# A nanobody against the helical face of Cas2

An exposed phenylalanine, flanked by lysines, arginines and glutamines, marked this site on the CRISPR-associated endoribonuclease Cas2 from Gammaproteobacteria. All structures and binding outcomes described here were predicted computationally rather than measured.

Target sequence: MAKQRLPHIVTYDIAEPKRLQRIHRFLKKVALPLQYSVFLLEADAQRIAQLEQQLATMIHPREDDIRIYPLPNQPDWCAIGRPLWDEGMLLTGMRLPVAAQLKAETFWDEHTRALTRSNS

Starting nanobody: QVQLQESGGGLVQAGGSLRLSCTTSGFTSSVNGVSWFRQAPGEEREFVGAILWLIELTDYADSVKGRFTISRDNAKNTFYLQMNSLKTEDTAVYYCAKADEDVLEEDPSEYDYWGQGTQVTVSS

Co-folded model of the target and the binder:
Amino acid sequence: MAKQRLPHIVTYDIAEPKRLQRIHRFLKKVALPLQYSVFLLEADAQRIAQLEQQLATMIHPREDDIRIYPLPNQPDWCAIGRPLWDEGMLLTGMRLPVAAQLKAETFWDEHTRALTRSNS
Amino acid sequence: QVQLQESGGGLVQAGGSLRLSCTTSGFTSSVNGVSWFRQAPGEEREFVGAILWLIELTDYADSVKGRFTISRDNAKNTFYLQMNSLKTEDTAVYYCAKADEDVLEEDPSEYDYWGQGTQVTVSS
Repeated sequence: MAKQRLPHIVTYDIAEPKRLQRIHRFLKKVALPLQYSVFLLEADAQRIAQLEQQLATMIHPREDDIRIYPLPNQPDWCAIGRPLWDEGMLLTGMRLPVAAQLKAETFWDEHTRALTRSNS
Repeated sequence: QVQLQESGGGLVQAGGSLRLSCTTSGFTSSVNGVSWFRQAPGEEREFVGAILWLIELTDYADSVKGRFTISRDNAKNTFYLQMNSLKTEDTAVYYCAKADEDVLEEDPSEYDYWGQGTQVTVSS
């Protein structure tokens, strides 16, 4: 069975400042910051569903908004202004930085390994 | 009547192992995660590690990474802290903690519920 991993944009608007910081710090553990309140995560559908369930326990449903948008595989992108990455700017599309892929893969691999040991 | 209760502390020689338990009760739904803290005499409570079950995440302080493992017993509402390769600096009272809304924070003030603690003493 193939579990296709696709890039996703996670973006949020959290009303309460302390809760905003908690969400930001949590997302930095599982995803790559692109902008203030915008993160990039490469994951399969199961991991995205787990993230959705986890975030739901961390927010206030009447005040907060989190959205997760899937992107096509190997999306092109363009950035204007101060660069976030060493790889520079794209003129016509978006390419995922190598560092963003390595961070996401390392985190999930460590997480999965640890839980597999603890639940057996 | 929400409760967290630690158990399993005791005296152990350096290099040894010990498993602590944190049993949860009185919560309206299954507890998704807990954080472990420890406090040596004259010190502030120090983050040890945390588990968030829904996202299959464990996180550890650098000082215990590779030696300590947190797990959950789905059937018993119990979380475990397995401590291996214990050192004398691991001597402390160990606490488990939980917040109303899930958090993954190293600051003890972020947590709403605490157990009474269990003493771990590591002799050389």

Numbering is sequential along each chain and follows no antibody scheme. The nanobody's CDR2 covered that phenylalanine, target F26, while CDR3 faced target K18, R22, R25 and K29. Each round modified the incumbent, the best design so far, and was compared with it.

## The basic patch and its neighbours

In round 1, L57→A + E105→S was expected to reduce affinity sharply. Binder L57 had rested against target V30 and H111, and E105 had formed a salt bridge with target R25. The variant could not be placed reliably, and either the lost bulk or the lost charge could have been responsible.

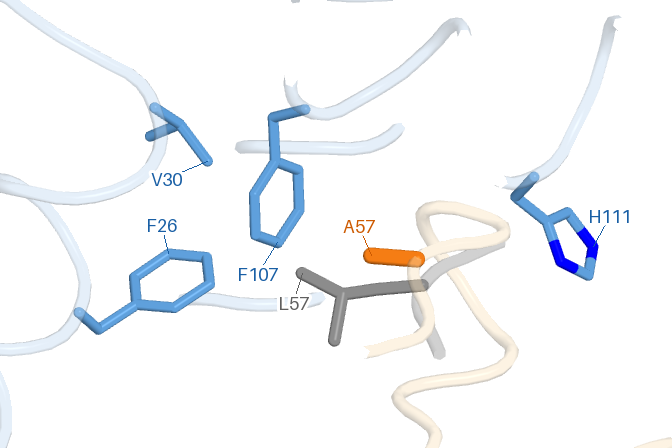
L57→A near target V30 and H111, with the old side chain gray, the new one orange and target residues blue. Only one of the repeated predictions is pictured each time, with dashes for its possible hydrogen bonds; the text counts only contacts that most of the models share.

Round 2, D102→Y + E105→Y + E110→Y, also brought a large expected reduction in affinity. Binder D102 had hydrogen-bonded to target Q54 and T57, while the glutamates had paired with target K18, R22 and R25. No dependable binding mode emerged, plausibly because bulky, neutral tyrosines could not replace those charges.

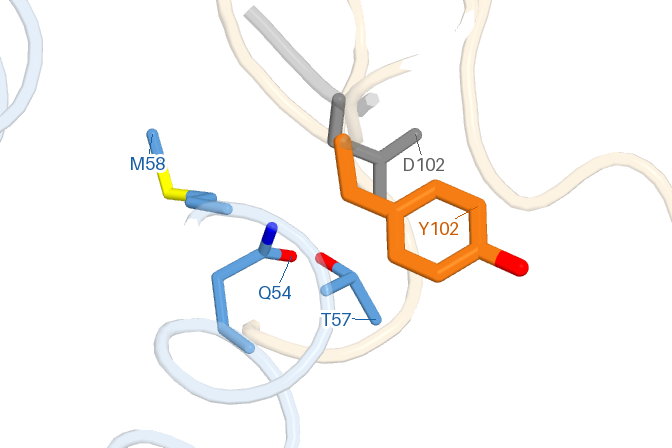
D102→Y laid onto the earlier pose, beside target Q54, T57 and M58.

## The hydrophobic centre and its rim

N32→Q + W53→V + I55→G, in round 3, was expected to reduce affinity greatly. Binder N32 had hydrogen-bonded to target Q54, W53 had lacked a steady partner, and I55 had nestled against target F26, L51 and Q54. Glycine removed that side chain, one possible reason the complex became uncertain.

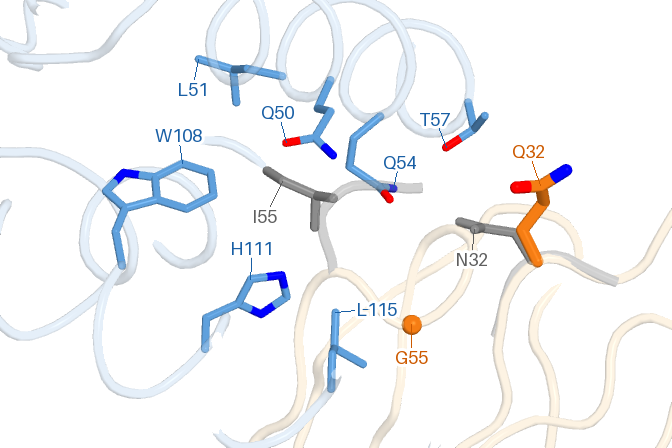
I55→G and N32→Q laid onto the earlier pose, near target Q50, L51 and Q54.

Round 4 tested I55→T alone, and predicted affinity fell steeply. Threonine kept the branched shape but offered a smaller, more polar surface to target F26 and L51. The lack of a reliable complex suggested that this spot needed hydrophobic bulk.

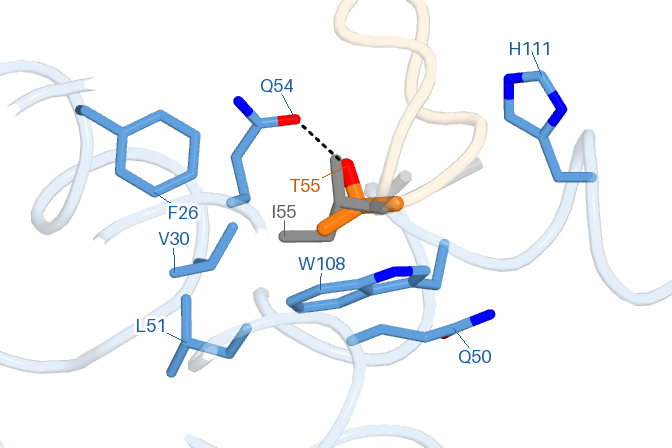
I55→T beside target F26, L51 and Q54.

Round 5's L57→I + E110→D was expected to leave affinity about the same, and was not kept. Binder I57 lay against target F107 and H111, where leucine had met V30 and H111. D110 retained the salt bridges to target K18 and R22, so a shorter acid apparently sufficed.

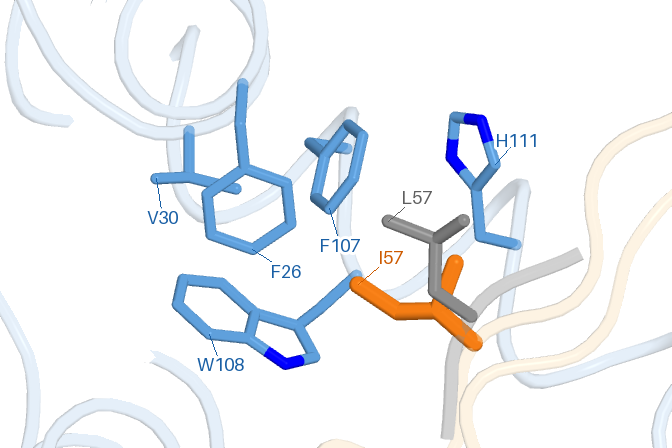
L57→I among target V30, F107 and H111.

For I51→V + L54→S + E56→Y, round 6 predicted much lower affinity. Binder I51 and L54 had only grazed the target, whereas E56 had paired with target R47 and hydrogen-bonded to Q50. The variant had no trustworthy placement, and the changes could not be separated.

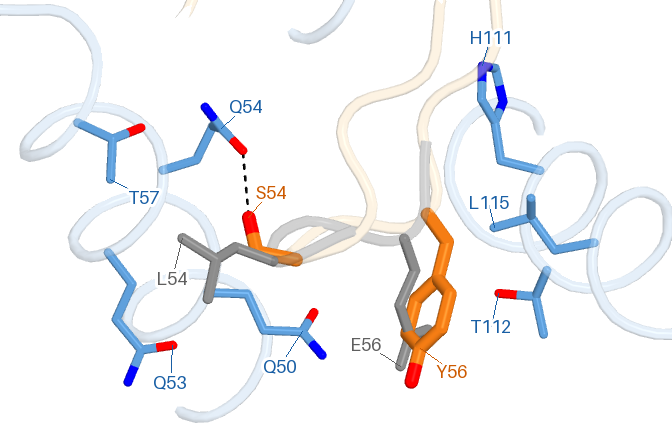
E56→Y and L54→S near target Q50, Q54 and H111.

Round 7 combined I55→T + D59→T and was expected to reduce affinity severely. It removed binder D59's salt bridge to target K29, and the complex was again unresolved. Since I55→T had been damaging alone, this said little about D59.

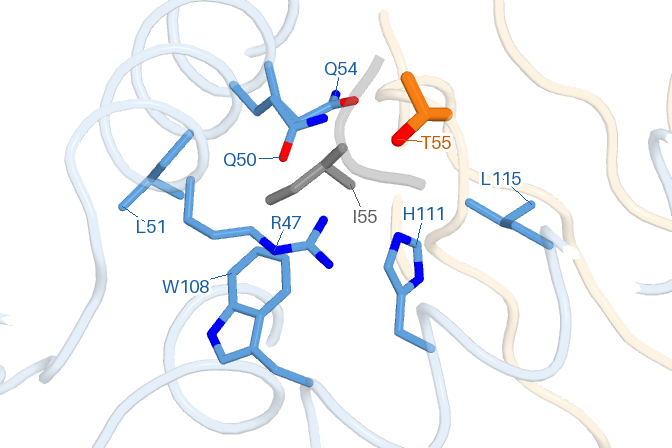
I55→T laid onto the earlier pose, beside target Q50, L51 and Q54.

## Charged contacts and the packing beside them

With L57→I + E105→L in round 8, expected affinity dropped far below the incumbent's, and no clear binding mode remained. Because L57→I had been tolerated in round 5, the likelier cause was losing binder E105's salt bridge to target R25, which leucine could not form.

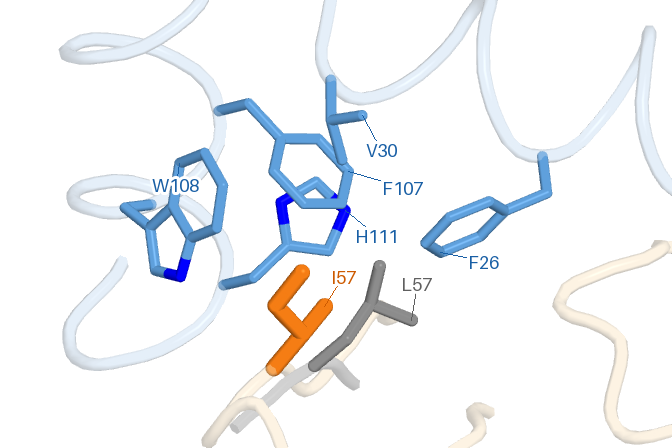
L57→I near target F26, V30 and F107.

Round 9's V103→I was expected to enhance affinity, and the variant became the incumbent. Both side chains leaned on target R22. The extra carbon may have covered more of the arginine's aliphatic stem, although no new partner appeared.

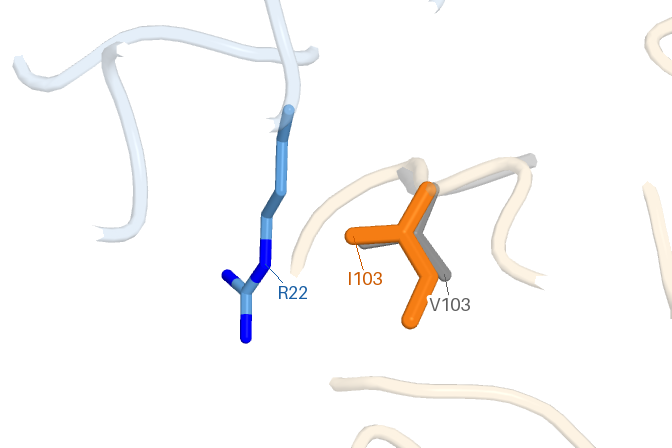
V103→I beside target R22.

In round 10, I51→L + L52→I + E56→M was expected to reduce affinity markedly. In the incumbent, binder I51 had no steady contact and E56 only brushed target R47 and Q50, but L52 lay against target F26 and Q54. Altered branching there may have spoiled the fit, though the complex was too uncertain to tell.

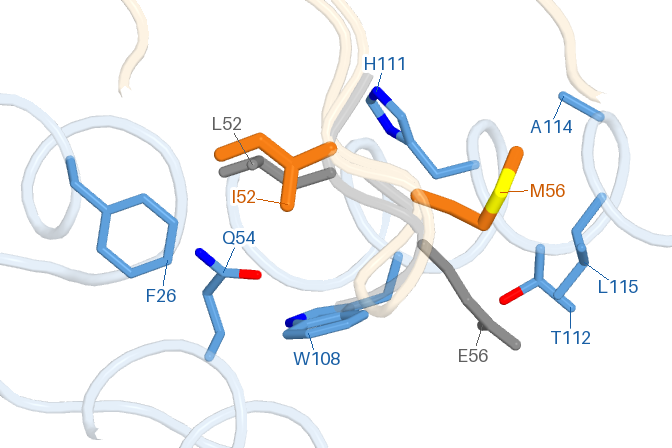
E56→M and L52→I near target F26, Q54 and H111.

D59→G, alone in round 11, caused a large reduction in predicted affinity. The salt bridge to target K29 vanished, and glycine made no lasting contact in its place. That pointed to an important charge pair, although added backbone flexibility could have contributed.

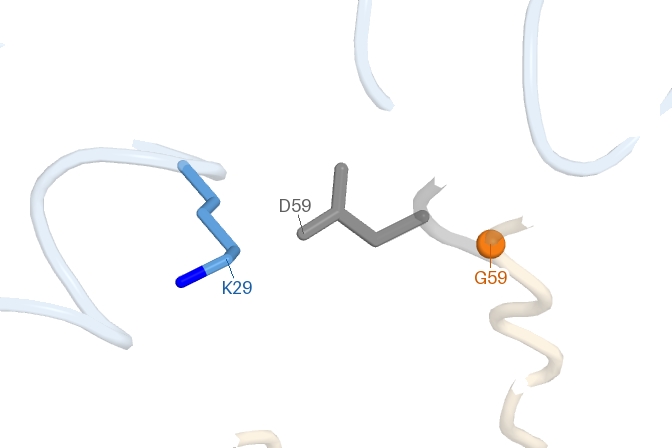
D59→G beside target K29.

Round 12 tried V31→T + I55→V + E101→G, which was expected to reduce affinity heavily. Binder V31 had lacked a steady partner, I55 had sat against target F26 and L51, and E101 had paired with target R22. Thinner packing or the missing charge could have explained the unsettled complex.

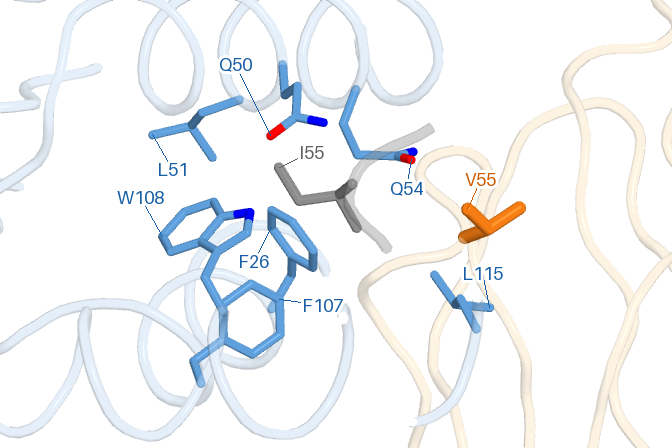
I55→V laid onto the earlier pose, among target F26, L51 and Q54.

## The glutamine-rich helix and the CDR3 edge

L54→I + E110→Q, in round 13, was expected to enhance affinity and was carried forward. Binder I54 settled against target Q50, Q53 and Q54, which leucine had only skimmed. Q110 exchanged salt bridges with target K18 and R22 for a hydrogen bond to R22. Closer packing plausibly drove the gain, but neither change was tested alone.

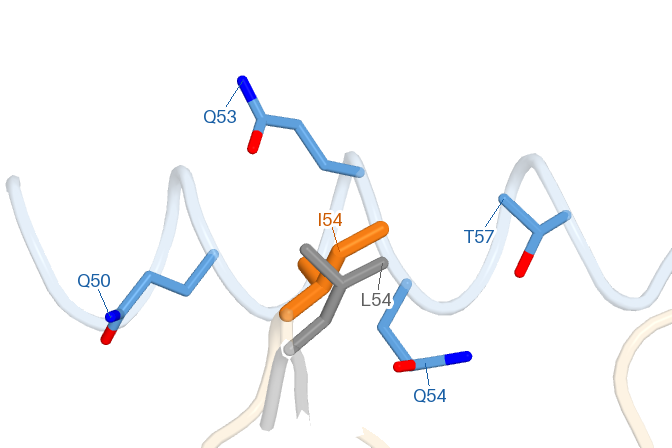
L54→I beside target Q50, Q53 and Q54.

Round 14's E101→P left expected affinity essentially unchanged, so the incumbent stayed. Proline gave up the salt bridge to target R22 and met target M58 instead. Binder E105 and Q110 gained contacts with target R25, while E56 lost its pairing with target R47, so gains and losses may have cancelled.

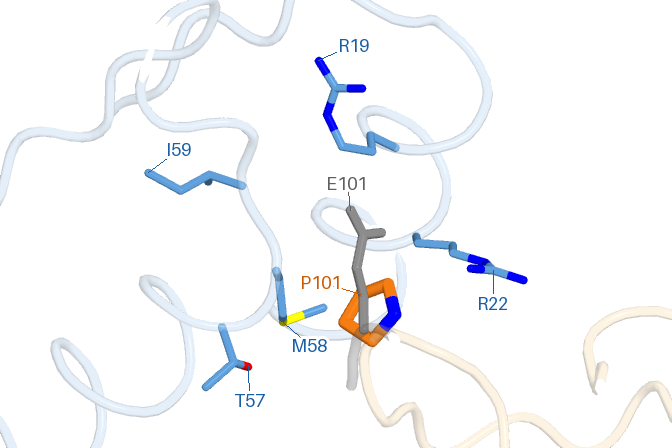
E101→P near target R22 and M58.

In round 15, W53→T + E101→P + L104→A was expected to enhance affinity, giving a new incumbent. Binder P101 again met target M58, A104 made a backbone hydrogen bond to target K29 in place of leucine's packing, and position 53 still had no steady partner. The nanobody shifted, with E105 and Q110 gaining contacts in the basic patch as N32 and L52 released target Q54. Proline alone had been neutral, so the smaller side chains may have helped it settle, but the contacts did not establish why.

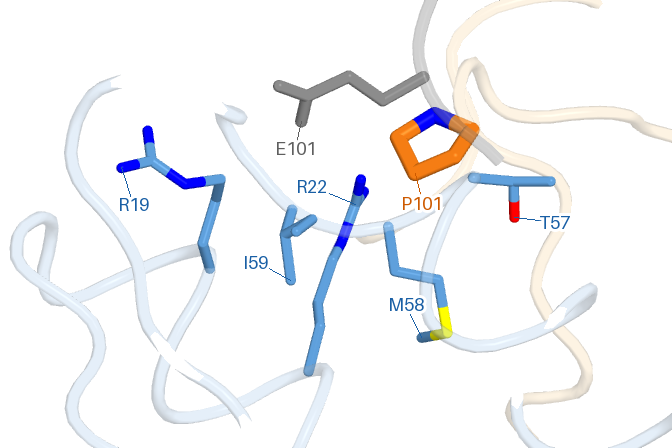
E101→P beside target R22, T57 and M58.

Round 16 introduced I54→N, which was expected to reduce affinity drastically. Binder I54 had lain along target Q53 and Q54, and with asparagine no convincing complex formed. Despite their polar tips, these glutamines seemed to favor a nonpolar neighbour.

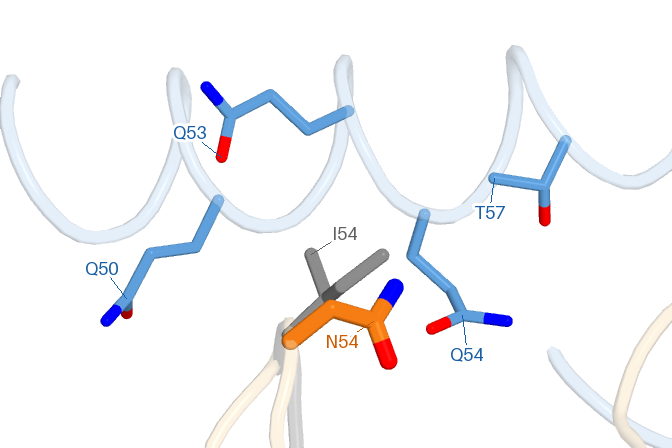
I54→N laid onto the earlier pose, near target Q53 and Q54.

## The whole interface

The best design came from round 15 and carried W53→T + L54→I + E101→P + V103→I + L104→A + E110→Q. Together these changes were expected to enhance affinity greatly over the start, and the interface was predicted with confidence.

Final nanobody: QVQLQESGGGLVQAGGSLRLSCTTSGFTSSVNGVSWFRQAPGEEREFVGAILTIIELTDYADSVKGRFTISRDNAKNTFYLQMNSLKTEDTAVYYCAKADPDIAEEDPSQYDYWGQGTQVTVSS

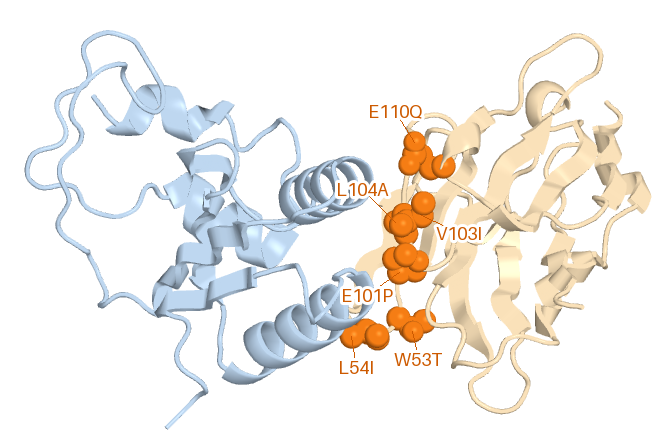
The final complex, with the target pale blue, the binder pale orange and side chains that differ from the start as orange spheres.

The predictions favored a hydrophobic CDR2 centre, with binder L52 and I55 over target F26 and I54 along the glutamine-rich helix. Around it they favored acids at binder positions 59 and 105, facing target K29 and R25, and less certainly at 56, facing target R47. Of these acids, only D59 was tested alone. Target R22 suited isoleucine at binder position 103 and accepted either an acid or glutamine at 110. Smaller residues at 53 and 104 were favored in combination with P101. The clearest things to avoid were small or polar replacements at binder positions 54 and 55 and removal of the acid at 59 or, probably, 105.